Side-chain swaps in a minibinder against a Synechococcus response regulator

The target was the signal receiver domain of a two-component system response regulator from an unclassified Synechococcus.

Target sequence: MSSALVAIVDDDPRIQELLGAELTDLDQPHCSYCSADALLTDINNSQPALIFLDVLMPGMGGMECLQHLRQQGFGGAVVMFSALNDAELQEQAKAAGANGWMLKAALFDNVEAVLNRYLPPA

Starting binder sequence: SKEALEILRDVAKDKDPEAFDYVYDAFKDKNIKDLDKLRQAMEEEVKVYEKYKKRKEKKKKKNQ

Predicted complex (target, then binder):
């Protein structure tokens, strides 16, 4: 199990709880942010290896957050997740530097596989 | 909007009463103008609600 930090970014505390519980069951260190601004303010302190980033958030959405992350030189993995199945947004996320994209429900069924794919080896 | 609420009512019609509120809270401050995409997103969020509910039920049984 990786000791790297995983960040969850979602304005819905129920999503933070659900995804956080899955990560806790896997003994994966993690932290949660309720907004893009909160993540961006703390990113240099927390330095997560993998970010689960919700696309649909009030204020700064996930796509804008991704652009800021990459503009700042954040080199960790970013996996977008969304209730929207939108091919154009998926292509925009890939072009902006996202490492993956998942439908919300699919993410919760596949947390361990996503960790194995995107977390660096210890 | 009125159209968004009609979609939500339809998506949640055969679910327990908490499903409507769960999905409403997820979308009340989101601005999705395409109604077909909004329906798909709400359907996805119902699936998330069901996983959330199952997780809460597992936790209660484990603590008993």
């Amino acid at each position: 199990m990786s000791s790297a930090l995983v960040a969850i970014v979602d304005d819905d505390p129920r999503i933070q709880e659900l995804l956080g519980a899955e990560l806790t069951d896997l003994d994966q260190p993690h932290c949660s942010y309720c907004s893009a601004d909160a993540l961006l303010t703390d990113i240099n302190n927390s330095q997560p290896a993998l970010i689960f980033l919700d696309v649909l958030m009030p204020g700064m959405g996930g796509m804008e957050c991704l652009q800021h992350l990459r503009q700042q030189g954040f080199g960790g993995a970013v996996v977008m997740f969304s209730a929207l199945n939108d091919a154009e947004l998926q292509e925009q996320a890939k072009a902006a530097g996202a490492n993956g994209w998942m439908l919300k429900a699919a993410l919760f069924d596949n947390v361990e596989a996503v960790l194995n794919r995107y977390l660096p080896p210890a | 909007s009125k159209e968004a609420l009609e979609i939500l009512r339809d998506v949640a019609k055969d679910k327990d009463p908490e499903a409507f509120d769960y999905v409403y809270d997820a979308f009340k401050d989101k601005n999705i103008k395409d109604l077909d995409k909004l329906r798909q997103a709400m359907e996805e969020e119902v699936k998330v609600y069901e996983k959330y509910k199952k997780r809460k039920e597992k936790k209660k049984k484990k603590n008993q």

All structures and effects on binding were computed from predicted models of the interface, and none was measured.

The first mutant of the binder was Q40N/K56Q. In the third helix, Q40 grazed target A83 and N85, and K56 formed a salt bridge with target E17. Predicted affinity was essentially unchanged, so the starting design remained the incumbent, the best design so far. N40 and Q56 only brushed target A83 and E17, respectively. Binder K59 took over the bridge to E17, which may have compensated for the lost lysine.

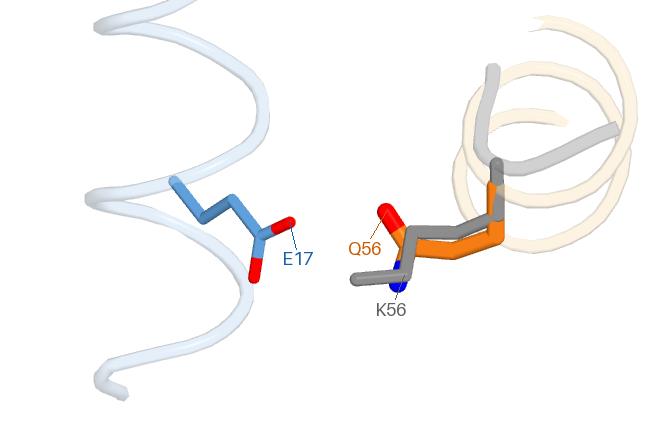
K56Q beside target E17, with the old side chain in gray, the new one in orange and target residues in blue. Throughout, dashed lines are the polar contacts of just the one model drawn; the text follows the consensus of the predictions, so the two can differ.

K30D/R55L altered a loop lysine that paired with target D11 and lay against L56, M57 and P58. It also replaced a third-helix arginine that rested on target L18 and A21, hydrogen-bonded to the A21 backbone and bridged to E22 and D25. The modelled interaction got weaker. D30 made no lasting contact, while L55 touched target E17, L18 and A21 but could form no salt bridges. Both swaps removed positive charge facing target acids, and either could explain the decline.

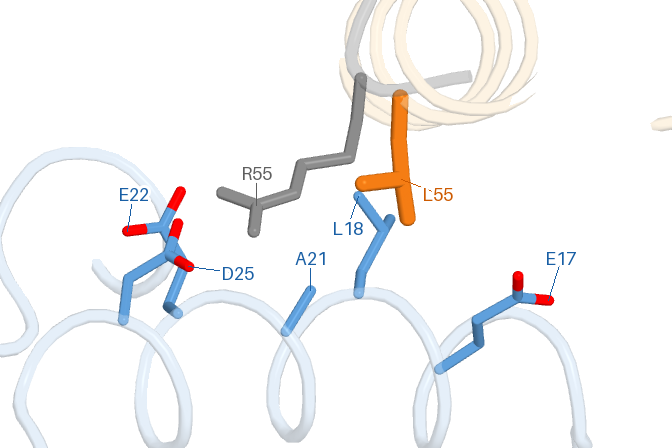
R55L with target E17, L18, A21, E22 and D25.

In A41L/K51R, both swaps fell in the third helix, where A41 sat against target A83, and K51 touched target A105 and paired with D109. Predicted affinity decreased sharply. R51 kept the lysine's contacts, and L41 reached target L56 and L84 as well as A83, but the binder's loop lost touch with target M57 and P58. The larger leucine may have pushed that loop away, although its effect was not isolated.

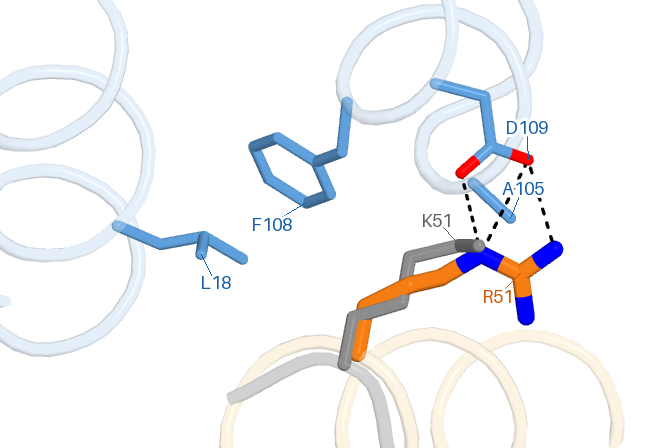
K51R with target L18, A105, F108 and D109.

Y22F/D29T changed a second-helix tyrosine that lay against target R14 and made a backbone hydrogen bond with it, and a loop aspartate that touched target P58 near the like-charged D11. The modelled interaction was about as strong as before, and the incumbent stayed. F22 preserved the tyrosine's contacts, suggesting that the hydroxyl mattered little here. T29 still touched P58, and removing the repulsion brought no evident net benefit.

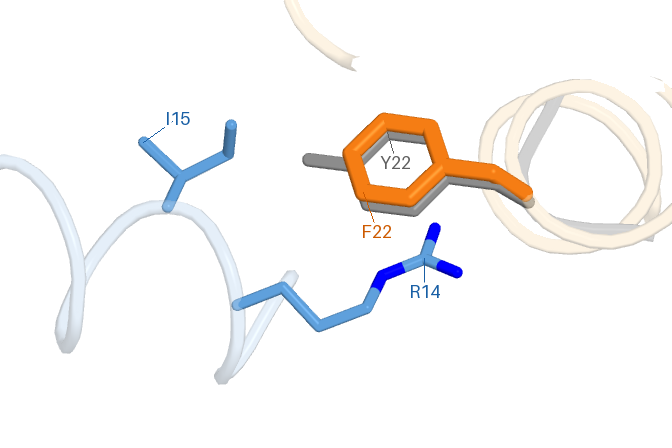
Y22F with target R14 and I15.

K30W/E45D replaced the loop lysine at target D11 and L56 to P58, along with a third-helix glutamate that bridged to target K104 close to D12. This pair was predicted to destabilize the complex severely. The binder could not be placed reliably, so no new contacts could be assigned. Tryptophan cannot supply the lysine's charge, and aspartate may be too short to reach K104 well, but both explanations remained tentative.

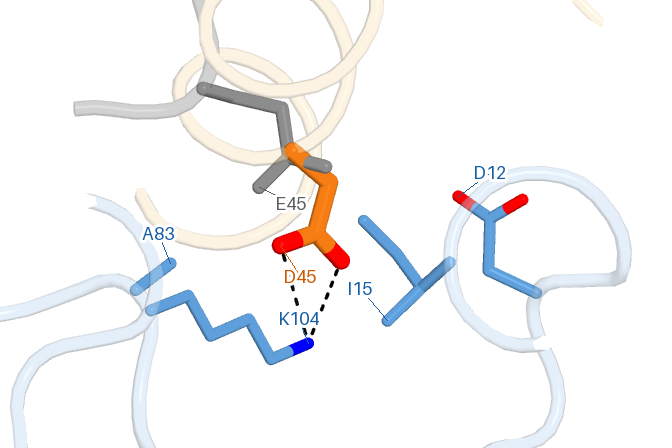
E45D with target D12, I15, A83 and K104.

E44L/K47Y targeted the middle of the third helix. E44 contacted target A83 and L103 and hydrogen-bonded to the backbone of K104 and A105, while K47 leaned on target A105. The swaps were expected to reduce affinity. L44 touched L103 and A105 without the hydrogen bonds. Y47 kept A105 and gained a hydrogen bond to target D109, but binder K51 lost its contact with A105. The cost may have come from the lost polar contacts, from crowding by the tyrosine, or from both.

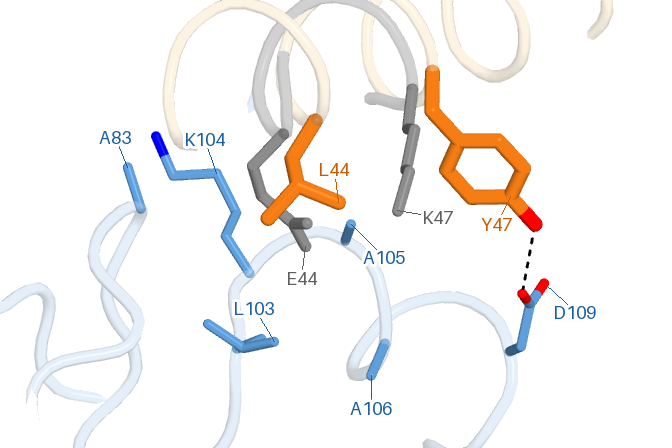
E44L and K47Y with target A83, L103, K104, A105, A106 and D109.

Y22W/K59E exchanged the tyrosine against target R14 and a lysine, late in the third helix, that had no persistent target contact. Predicted affinity increased, and this mutant became the incumbent. W22 retained the tyrosine's contacts, and E59 stayed clear of the target. Binder E45 gained packing against target K104, although binder Y52 and R55 lost some contacts. The broader indole ring may suit the flat, charged end of an arginine, but the contacts did not show which swap was responsible.

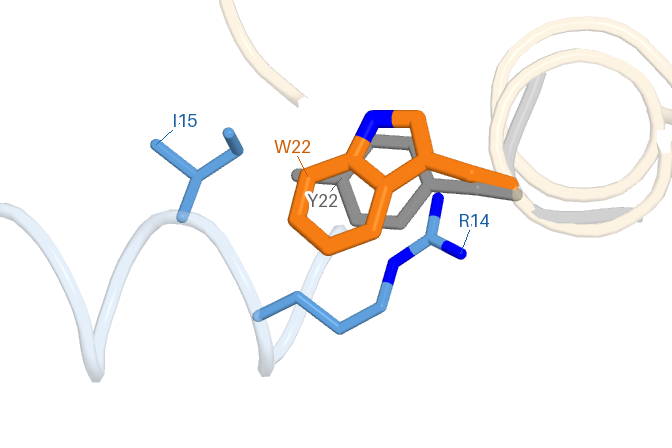
Y22W with target R14 and I15.

On that background, V48W/R55M replaced a valine nestled against target K104, A105 and F108, and the arginine that bridged to target E22 and D25. The modelled interaction got much weaker, and no dependable binding arrangement emerged. Tryptophan may have been too large for the valine's space, while methionine offered length without the charge needed to pair with the target's acids.

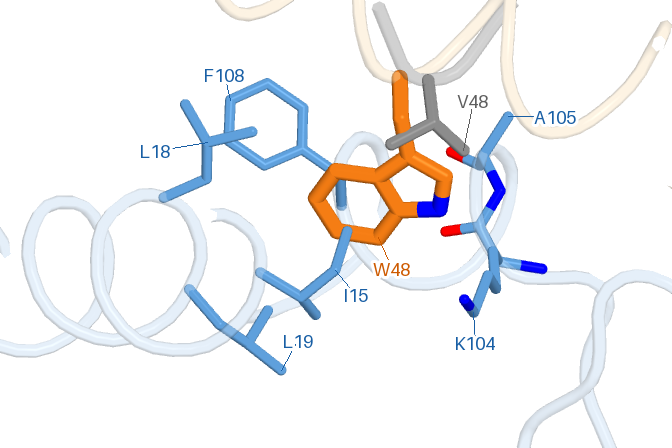
V48W with target I15, L18, L19, K104, A105 and F108.

K37F/E44T changed a third-helix lysine paired with target D86 and the glutamate bonded to the target backbone at K104 and A105. The result was a decrease in predicted affinity. F37 traded the salt bridge for contact with target L84. T44 still touched target A83 and L103, but hydrogen-bonded to the A83 backbone instead, and binder E45 lost its packing against target K104. The new contacts apparently did not make up for the old ones.

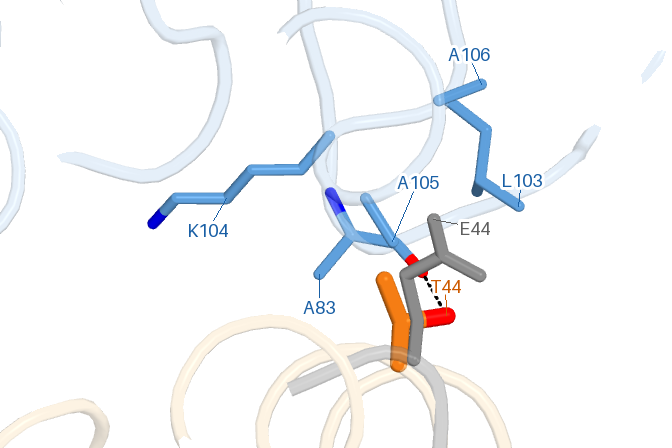
E44T with target A83, L103, K104, A105 and A106.

D16P/F27L involved a loop aspartate with no regular target contact and a second-helix phenylalanine that only skimmed target L56 and A83. The mutant was predicted to stabilize the complex and took over as incumbent, carrying Y22W/K59E with it. Neither P16 nor L27 engaged the target consistently, but binder E45 no longer sat close to the like-charged target D12. Proline may have stiffened the loop, or leucine may have adjusted the helix packing. Direct contacts did not explain the gain.

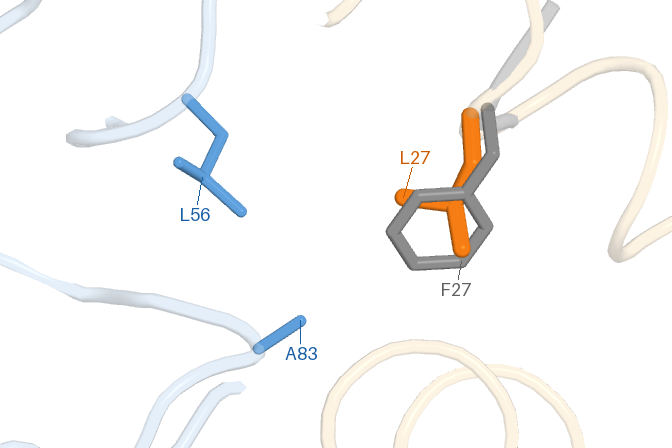
F27L with target L56 and A83.

N31G/E44V combined a swap at a loop asparagine, which stayed off the target, with one at the glutamate spanning target A83 and L103 to A105. Predicted affinity held roughly level, and neither swap was kept. G31 made no lasting contact, and V44 touched A83 and L103 without backbone hydrogen bonds. Binder Q40 lost its hold on target N85, while binder E45 and K51 gained contacts with target A83 and F108, respectively. The glutamate's hydrogen bonds thus appeared dispensable in this setting, perhaps because of the added packing.

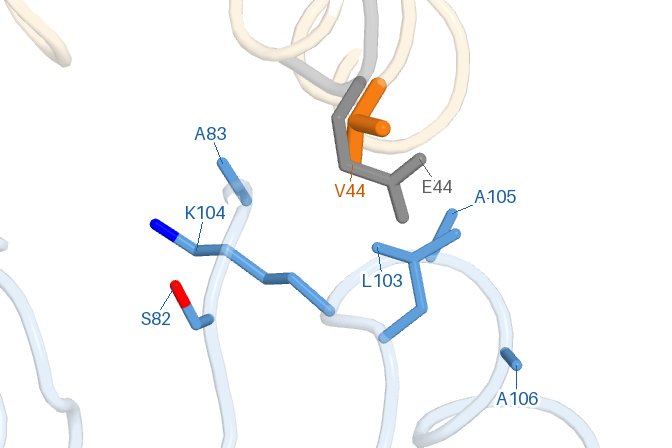
E44V with target S82, A83, L103, K104, A105 and A106.

D25N/K51D altered the binder's second-helix aspartate, which paired with target R14, and the lysine that contacted target A105 and bridged to D109. The complex was predicted to be less stable. N25 barely reached R14, and D51 placed a negative charge beside D109. Turning an attraction into a repulsion was a plausible cause, though the loss of the bridge to R14 could also have contributed.

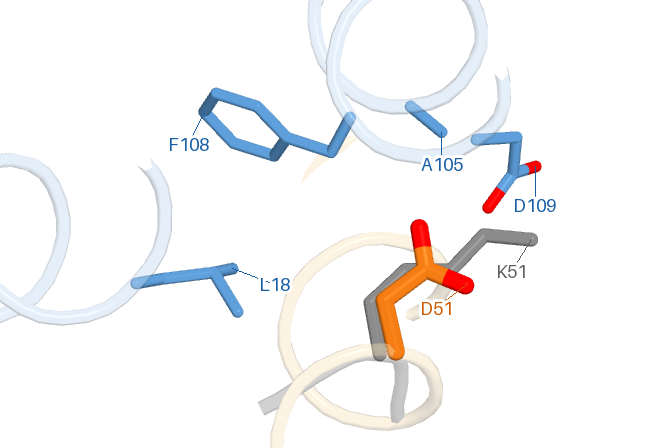
K51D with target L18, A105, F108 and D109.

W22F/E44V replaced the tryptophan against target R14 and, again, the glutamate bonded to the target backbone. This combination was expected to reduce affinity greatly. F22 touched target D12, P13 and R14 but lacked the backbone hydrogen bond, and V44 contacted target A83 and K104. The bridges from binder D25 to target R14 and from binder R55 to target E22 disappeared. Because E44V had been tolerated alongside N31G, suspicion fell on W22F. However, phenylalanine had also been tolerated in place of tyrosine, so its cost probably depended on the surrounding sequence.

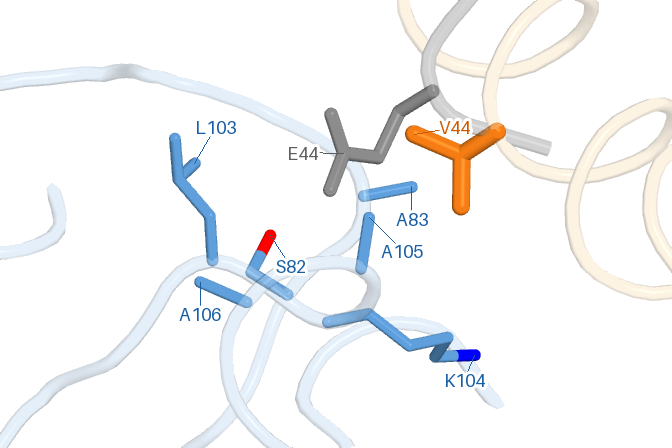
E44V with target S82, A83, L103, K104, A105 and A106.

E44K/R55K reversed the charge facing the target backbone at K104 and A105 and shortened the basic side chain that met target L18, A21, E22 and D25. Predicted affinity fell steeply. The binder shifted position, leaving K44 near the like-charged target R14 and K55 without a stable partner. Lysine at position 44 cannot accept hydrogen bonds as glutamate does and may have been repelled by target K104, while at position 55 it may have been a poor substitute for arginine's broad charged group.

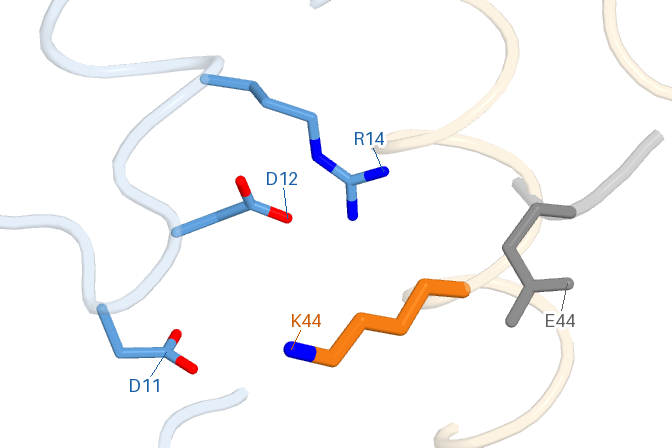
E44K with target D11, D12 and R14, shown with the old binder laid onto the new pose.

D25E/E44Q lengthened the binder aspartate paired with target R14 and neutralized the glutamate beside target A83 and L103 to A105. There was little change in the modelled interaction, and the incumbent was retained. E25 only grazed R14, while Q44 kept contact with A83 and L103 and a hydrogen bond to the A105 backbone. Neither the bridge to R14 nor a negative charge at position 44 therefore seemed essential.

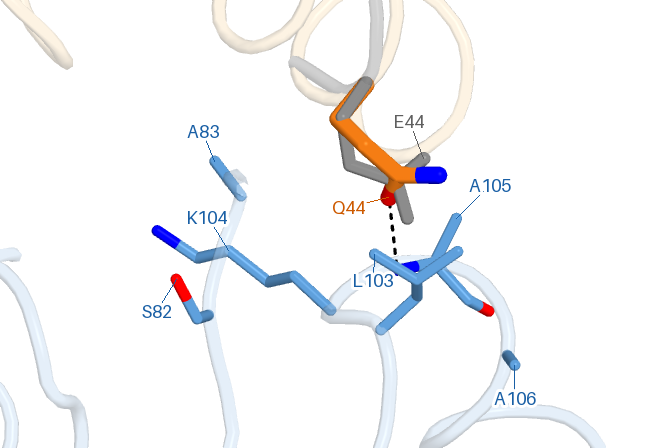
E44Q with target S82, A83, L103, K104, A105 and A106.

A41W/E45A changed an alanine that lightly touched target A83 and L84, and the glutamate that lay along target K104 and paired with it. The swaps were predicted to destabilize the complex markedly. W41 pressed against A83 and L84, whereas A45 lost contact with the target. As with A41L, more contact at position 41 accompanied a poorer result, consistent with limited room there, although losing the bridge to K104 could equally have been responsible.

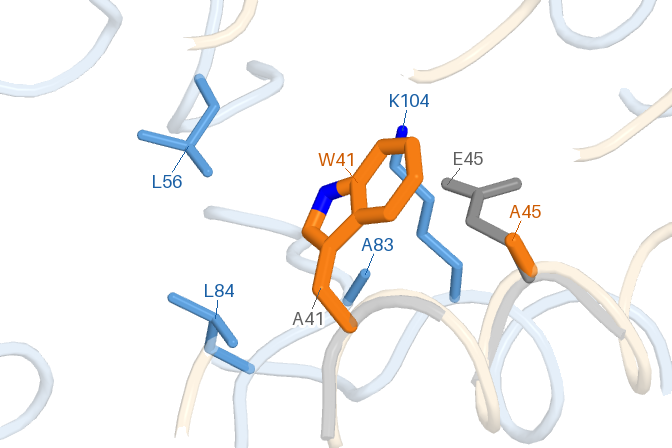
A41W and E45A with target L56, A83, L84 and K104.

W22M/R55G removed the aromatic ring at target R14 and the whole side chain that reached target L18, A21, E22 and D25. A large drop in predicted affinity followed. M22 kept the tryptophan's contacts, but G55 made no steady ones, and binder D25 lost its bridge to target R14. Binder K62 paired with target D25, evidently without repairing the loss. The missing arginine was a likely cause, and glycine may also have loosened the helix.

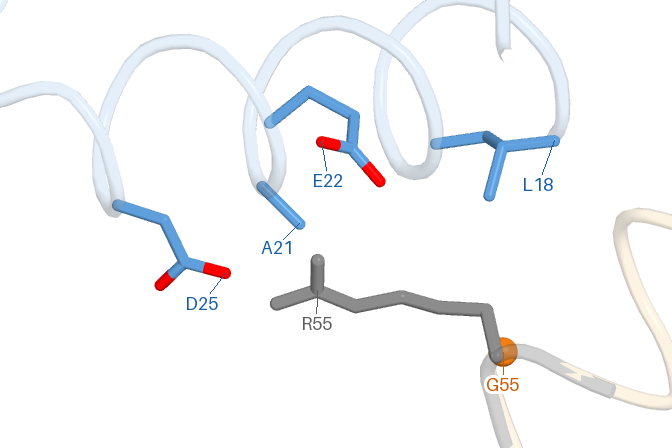
R55G with target L18, A21, E22 and D25.

D29V/E45D replaced the loop aspartate near target D11 and P58 and shortened the glutamate paired with target K104. The modelled interaction weakened drastically, leaving no trustworthy placement of the binder. E45D had now appeared twice with this result, and the similarly sized threonine had been tolerated at position 29. This suggested that position 45 needed glutamate's reach, though E45D was never tested alone.

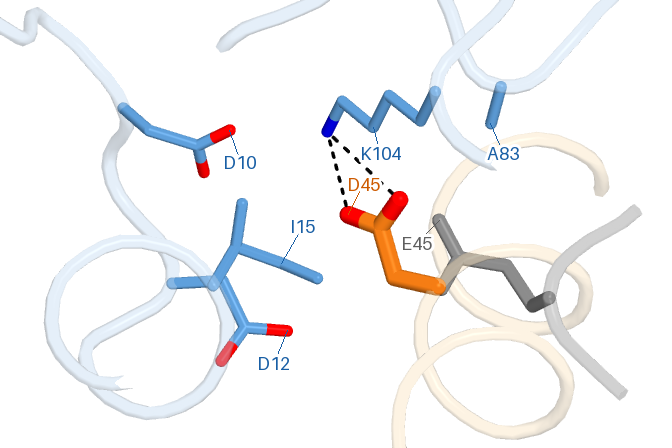
E45D with target D10, D12, I15, A83 and K104.

The best design overall was D16P/Y22W/F27L/K59E. It had a confidently modelled interface and a far higher predicted affinity than the starting binder.

Final binder sequence: SKEALEILRDVAKDKPPEAFDWVYDALKDKNIKDLDKLRQAMEEEVKVYEKYKKRKEKEKKKNQ

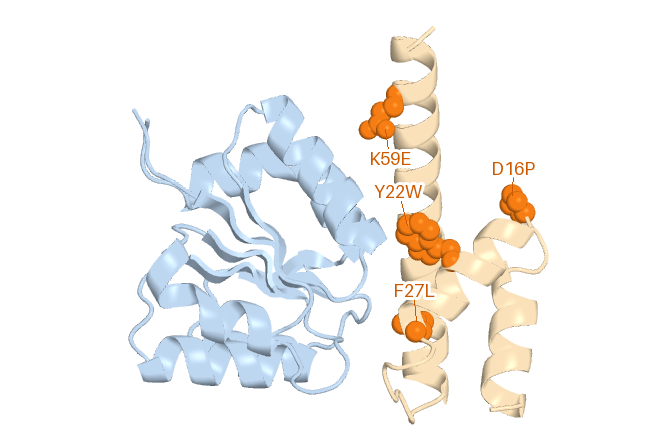
The whole final complex, with the target in pale blue, the binder in pale orange and side chains that differ from the start as orange spheres.

For this target, the predictions favored long, charged side chains matched to the opposite charges on its surface. These were binder R55 at target E22 and D25, E45 at target K104, K30 at target D11, K51 at target D109 and K37 at target D86. Every mutant altering one of them had lower predicted affinity, although each also carried another swap. The predictions further favored tryptophan at binder position 22 against target R14, and compact residues at positions 41 and 48, facing target A83 and the patch formed by K104, A105 and F108. P16, L27 and E59 belonged to the favored design but made no steady target contact.

Binder position 44, beside target A83 and L103, was best left as glutamate, though it accepted glutamine and, in one setting, valine. Positions 25, 29, 31, 40 and 56 also tolerated some change. The modelled results argued against bulky residues at 41 or 48, a shorter side chain at 45, acids at 30 or 51, lysine at 44 and replacement of R55.